# Tuning a nanobody against a bacterial oxidoreductase domain

The target is the dimerization domain of a bacterial pyridine nucleotide-disulfide oxidoreductase: MCSSDLSAMPAVVFTDPQAATVGLTEAQARIQGIKADSRTLSLENVPRALANFETAGFIKLVVEKESGRLIGAQILAPEAGEMIQTAVLAIRNRMTVQALADQLFPYLTLVEGLKLCAQTFSKDVKQLSCCAG

The starting nanobody is: QVQLVESGGGLVQAGGSLRLSCAASGRTDRILEMAWFRRAPGKEREFVAAINWIFGSTYYTDSVKGRFTISRDHAKNTVSLQMNSLRPEDTAVYYCAAEYYTPGYYPNKWSWGQGTRVTVSA

Co-folded model of the target and the binder:
Amino acid sequence: MCSSDLSAMPAVVFTDPQAATVGLTEAQARIQGIKADSRTLSLENVPRALANFETAGFIKLVVEKESGRLIGAQILAPEAGEMIQTAVLAIRNRMTVQALADQLFPYLTLVEGLKLCAQTFSKDVKQLSCCAG
Amino acid sequence: QVQLVESGGGLVQAGGSLRLSCAASGRTDRILEMAWFRRAPGKEREFVAAINWIFGSTYYTDSVKGRFTISRDHAKNTVSLQMNSLRPEDTAVYYCAAEYYTPGYYPNKWSWGQGTRVTVSA
């Protein structure tokens, strides 16, 4: 493994629901002087979670603001440990959040929620164009 | 929809200790991270420490590493900052902050406390 890719090492805690993380949080990015942006999707907006009645949790994606490159993810979800591997690979391969949003995911899976969360980076334009905070 | 109330500030001599506390209320089930920031007289607000609410990982600005410890108590929805080996340059108003998410596509929101003053005398 190249030393530059050690930042993509995931961690999983097998609670109910599971908690999983990879890469940088916004706090870590701030400390490193990296301008970050993020979106968090509640599992209430993930169709598989709704179908399973397991909507407690979230998917958070952290990007480098200028490039849109995915630099981190934090997930609280029933299968967070499985879901995080997609974020690991995306970060390791230097994917942008836009590229992630454009990928094909298996329909009606929890991991599809990563695609849905990635898509909110473009959808958030409506709220930014409407008004400031 | 997260409200924050800080406590624990005061006057202390250099080398002393203080413990700040911050209680969160409201939609605390959506908190992602809690943090402490500070603003010294005539300075911009700066990051001090943060704790990931779910994973418990902690982050510190370099000037406080080894001296300050951030911790959380899920049962009480509180975050604390134990400040040891205080120096005059630690004098500031300390603000508690919480990052939380809302339903939909919004960027995450931040709530801020009103601040608690810490004065470290030489």

The site spans target strands bearing A19, T40, F58 and K60, a helix around A27, and nearby loops. Both chains are numbered sequentially, without antibody numbering. Every structure and binding outcome here is computed rather than measured.

Each variant is built on the best design so far, called the reference. Residues below are the nanobody's unless marked as the target's.

## 1. Y101R

Y101 in CDR3 rests on target T40, S42 and F58. Does Y101R affect binding at all?

Prediction: Yes, it weakens it greatly. No reliable pose emerges, perhaps because flexible, charged arginine cannot replace a flat ring here.

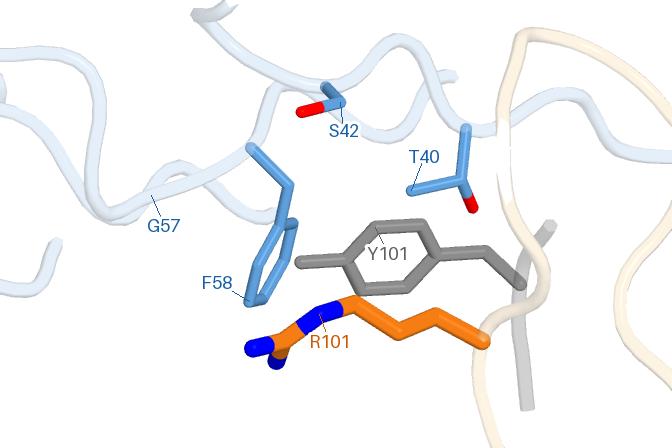
Y101R beside target T40, S42, G57 and F58, with the old side chain gray, the new orange and the target blue. These views use one predicted model apiece and draw its polar contacts as dashes; only those that persist from model to model count as bonds in the text.

## 2. A50M

A50 in CDR2 grazes target A27. Is A50M an improvement or a regression?

Prediction: Neither; it performs on par. Methionine packs against target A27, apparently to little benefit, and alanine stays.

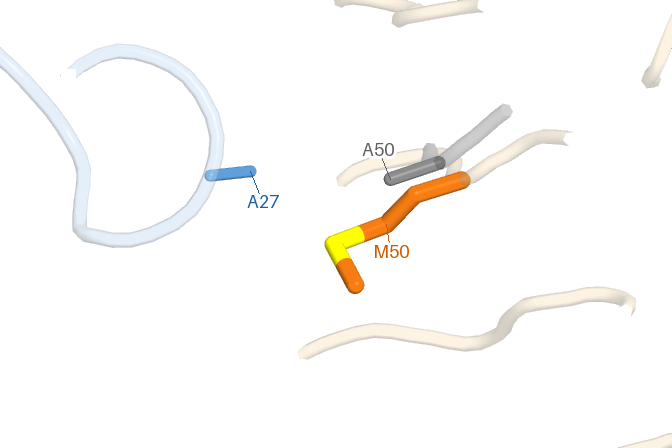
A50M beside target A27.

## 3. E99Y

E99 in CDR3 forms a salt bridge with target K60 but lies near the like-charged target E26. Is the E99Y variant a stronger or weaker binder?

Prediction: Much weaker. The pose becomes uncertain, suggesting that the bridge outweighs any repulsion.

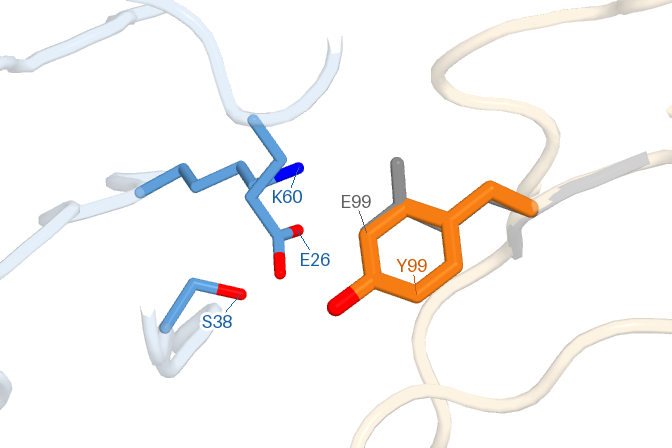
E99Y laid onto the reference pose, with target E26, S38 and K60.

## 4. R30E

R30 in CDR1 forms a salt bridge with target E44. Does R30E enhance affinity?

Prediction: No, it diminishes it. Glutamate finds no lasting contact, probably because it now shares its former partner's charge.

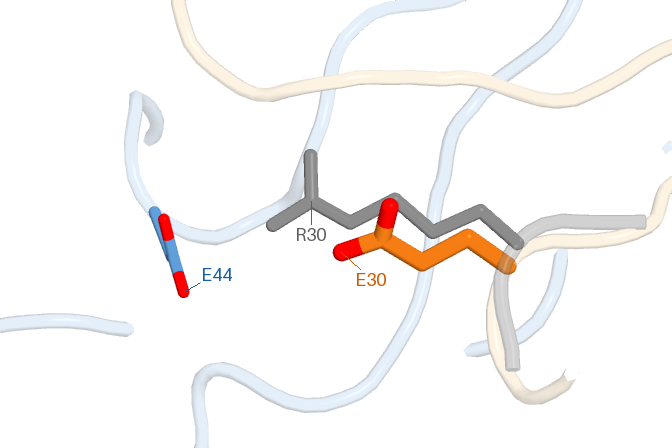
R30E with target E44.

## 5. Y101S

Serine replaces the ring lying against target T40, S42 and F58. Does Y101S change binding?

Prediction: Yes, it weakens it sharply. Again no dependable pose results. Neither a long side chain nor a small hydroxyl suffices, which points to the ring's packing.

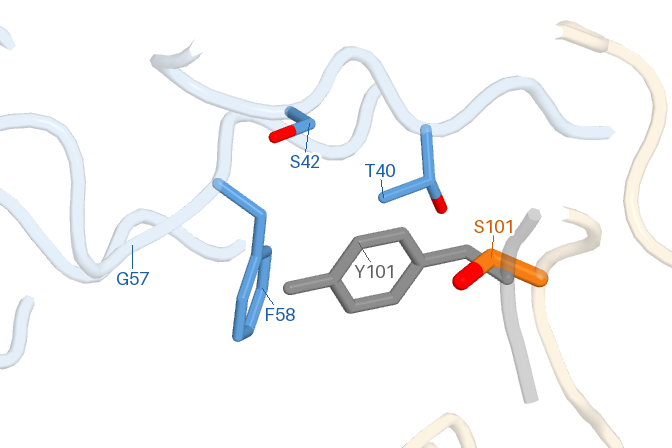
Y101S with target T40, S42, G57 and F58.

## 6. E33L, Y106L and P107R

E33 in CDR1 brushes target A27. In CDR3, Y106 skims target R39 and D124, and P107 skims target S38 and R39. Is replacing all three an improvement or a regression?

Prediction: A large regression. The nanobody cannot be placed with confidence. Such light contacts do not explain this, and no single substitution can be blamed.

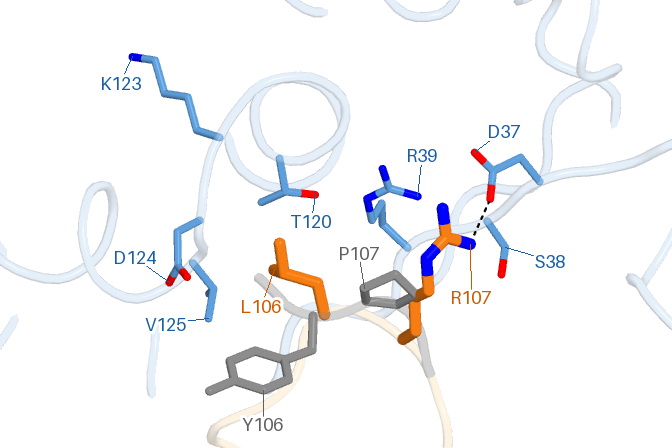
Y106L and P107R near target S38, R39 and D124.

## 7. P107K

Now only P107, at the fringe of target S38 and R39, changes. Does the P107K variant bind more strongly or more weakly?

Prediction: More strongly, and it becomes the reference. Lysine forms a salt bridge with target D37, hydrogen-bonds to the target S38 backbone and lies along target R39 despite their like charges.

P103 also gains contacts with target E44 and N45, and Y106 gains a backbone hydrogen bond with target T40. Removing proline may let CDR3 settle against the strand.

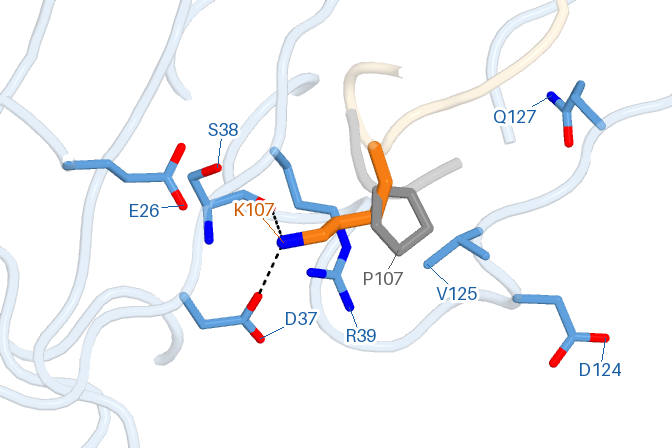
P107K near target D37, S38 and R39.

## 8. G104R

G104 in CDR3 has no consistent contact with the target. Does G104R enhance affinity?

Prediction: No, it is comparable, so glycine stays. Arginine reaches target L128 and the loop gains contacts with target S129, but Y106 leaves target L41. These changes may cancel.

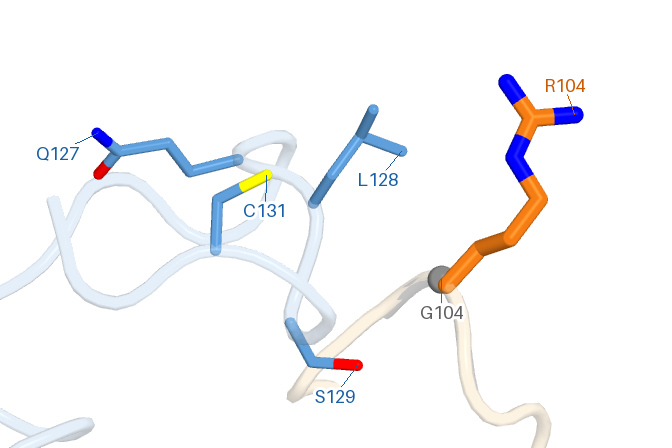
G104R near target Q127, L128, S129 and C131.

## 9. N108P

N108 in CDR3 hydrogen-bonds to target T40. Does N108P do anything to binding?

Prediction: Yes, it strengthens it, and the substitution is kept. Proline only grazes target E26 and S38. L32 gains packing against target T40, while K107 loses its bonds to target D37 and S38. The contacts do not readily explain the gain; proline may stiffen the loop in a useful shape.

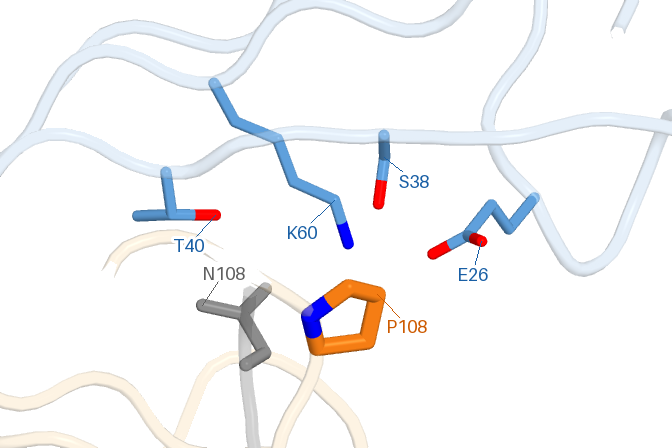
N108P with target E26, S38, T40 and K60.

## 10. I54L

I54 in CDR2 sits against target F58. Is I54L a step forward or back?

Prediction: Neither, and isoleucine stays. Leucine also reaches target A19 and L76, but either isomer seems to suit this hydrophobic patch.

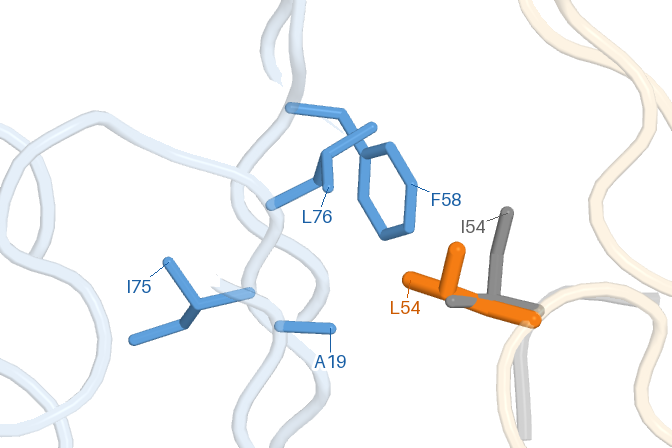
I54L with target A19, F58, I75 and L76.

## 11. T102A

T102 in CDR3 lightly touches target S42. Is the T102A variant a stronger or weaker binder?

Prediction: About on par, leaving the reference unchanged. Alanine makes no regular contact, while I54 picks up target L76. The threonine side chain probably contributes little.

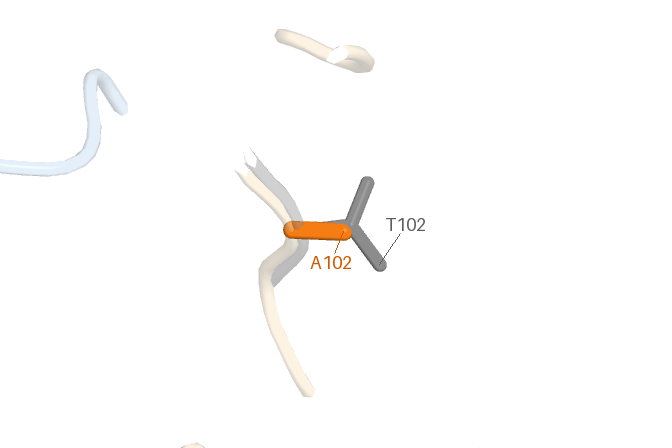
T102A, with no target residue close enough to draw.

## 12. K107W

K107 lies along target R39, positive charge beside positive charge. Does K107W raise affinity?

Prediction: No, it is comparable, and lysine stays. Tryptophan packs against target R39 and K126, and Y105 also meets target K126. A positive charge seems dispensable here.

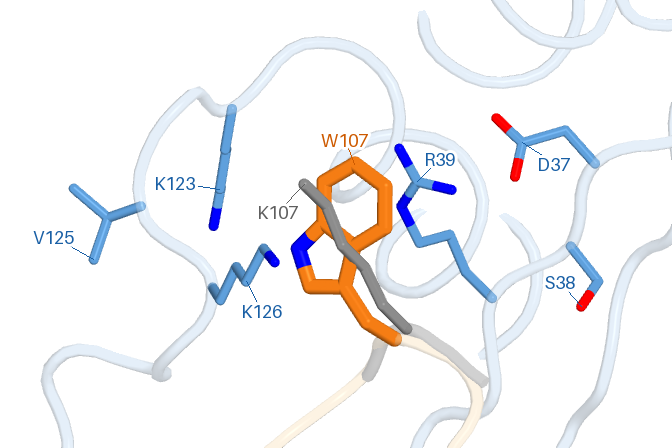
K107W near target D37, R39 and K126.

## 13. L32F

L32 in CDR1 nestles against target T40 and F58. Does L32F alter binding?

Prediction: Yes, it weakens it greatly. The ring keeps both contacts and adds target K60, but R30 loses its salt bridge, Y59 leaves target A27, and F55 shifts from target Q74 toward target A11, V12 and V13. The extra bulk probably pushes the interface out of register.

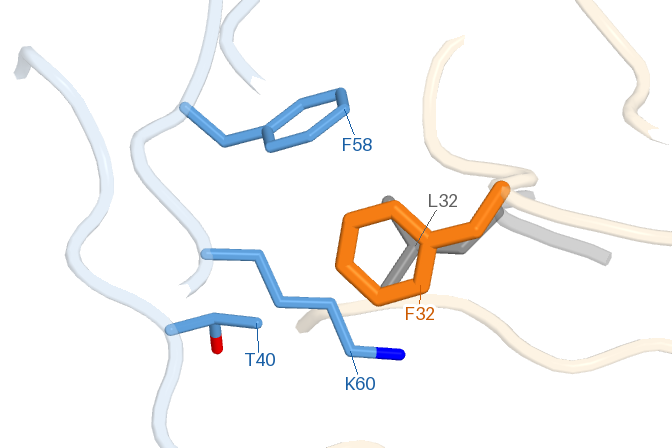
L32F with target T40, F58 and K60.

## 14. E33D, Y105S and P108N

These positions make only glancing contacts: E33 with target A27, Y105 in CDR3 with target T40, and P108 with target E26 and S38. Is the combination an improvement or a regression?

Prediction: A regression. D33 loses touch, while S105 still skims target T40. N108 regains its hydrogen bond and K107 its salt bridge, but L32 leaves target T40. Undoing N108P is a plausible cause, though the other substitutions may contribute.

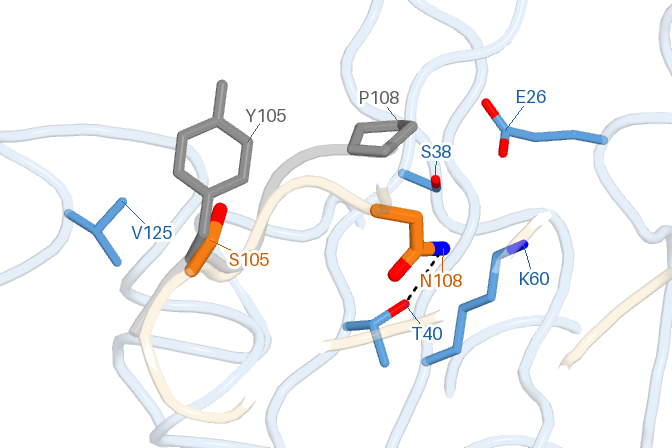
P108N and Y105S near target E26, S38 and T40.

## 15. L32N, P103S and K107R

L32 packs against target T40 and F58, and K107 against target R39. P103 in CDR3 touches target E44 and bonds through its backbone to target N45. Is this variant a stronger or weaker binder?

Prediction: Weaker. N32 makes only faint contact, S103 keeps just the backbone bond, and R107 behaves like lysine. Lost hydrophobic packing at position 32 is a likely reason, but it is not isolated.

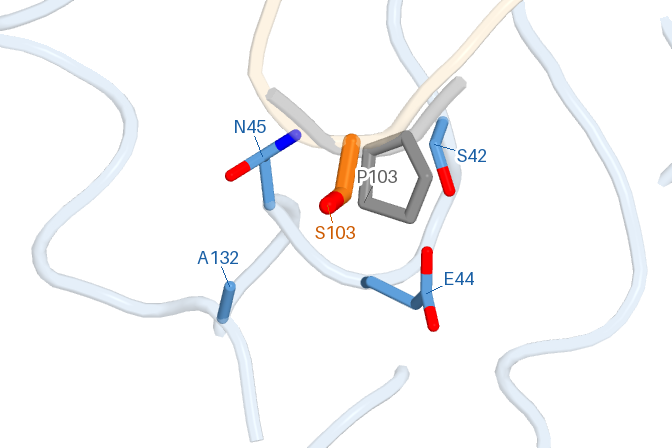
P103S near target S42, E44 and N45.

## 16. P103S, Y105S and Y106Q

P103 meets target E44 and N45, and Y105 skims target T40. Y106 rests on target R39, T120 and L128, pairing backbones with target T40. Do these substitutions enhance affinity?

Prediction: Yes, and all three enter the reference. Both serines preserve the earlier contacts. Q106 keeps the backbone pairing, packs against target R39, T40, L41, T120 and V125, and hydrogen-bonds to the target V125 backbone. Slimmer, polar glutamine may fit better, though credit belongs to the set.

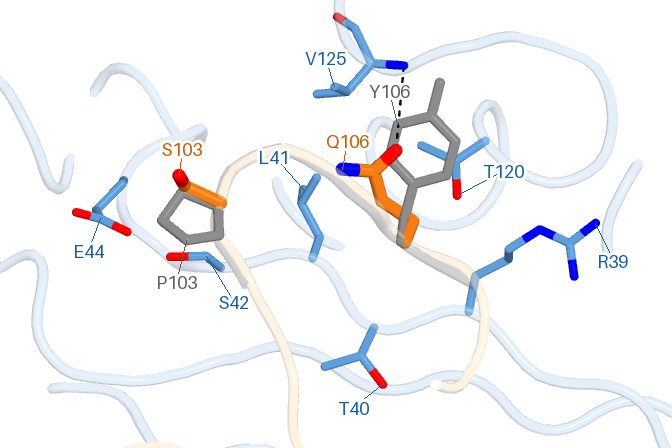
Y106Q and P103S near target R39, T40, L41, E44, T120 and V125.

## 17. E99Y

With CDR3 remodelled, E99 still bridges to target K60 beside target E26. Does E99Y affect binding in this setting?

Prediction: Yes, it weakens it severely. Tyrosine scarcely reaches either residue. Q106 and K107 gain polar bonds, but F47 and Y59 lose part of their hold on the target helix. The bridge to target K60 again appears hard to replace.

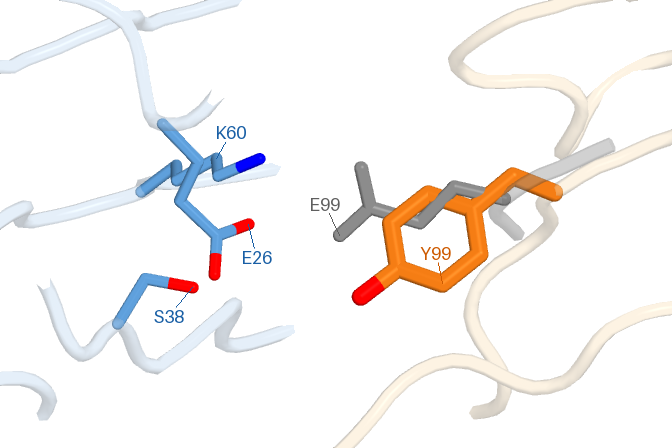
E99Y with target E26, S38 and K60.

## 18. F55K

F55 in CDR2 covers target A19, A20, T21 and Q74. Is F55K an improvement or a regression?

Prediction: A large regression, with no trustworthy pose. This uncharged patch probably suits a flat ring and offers nothing to offset burying lysine's charge.

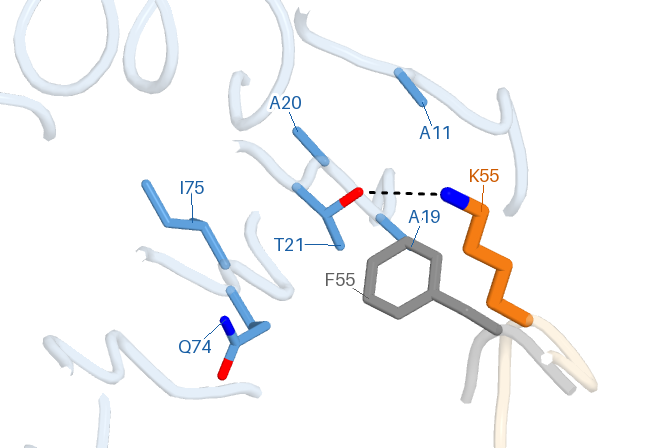
F55K near target A19, A20, T21 and Q74.

## What this target wants

The best design is variant 16, carrying P103S, Y105S, Y106Q, P107K and N108P. It is predicted to bind far better than the start, with a confidently modelled interface.

Its sequence is: QVQLVESGGGLVQAGGSLRLSCAASGRTDRILEMAWFRRAPGKEREFVAAINWIFGSTYYTDSVKGRFTISRDHAKNTVSLQMNSLRPEDTAVYYCAAEYYTSGSQKPKWSWGQGTRVTVSA

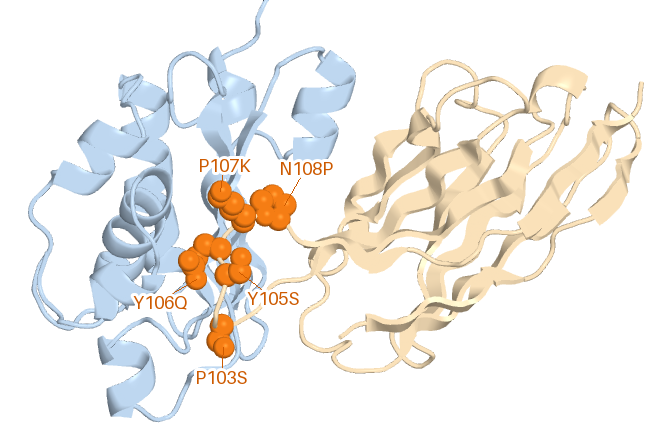
The final complex, with the target pale blue, the nanobody pale orange and side chains that differ from the start as orange spheres.

The predictions favor aromatic rings at Y101, over target T40, S42 and F58, and at F55, over target A19 to T21. They favor a medium-sized hydrophobic residue at position 32 and accept isoleucine or leucine at 54. E99 and R30 supply the preferred charges opposite target K60 and E44. Framework F47 and CDR2 Y59 cover the target helix, though neither is varied.

In CDR3, the predictions favor proline at 108, lysine or tryptophan at 107, and Q106 together with serines at 103 and 105. They disfavor removing the rings at 55 and 101, breaking the salt bridges at 30 and 99, or enlarging L32. Extra contacts alone, as at positions 50 and 104, bring no predicted gain.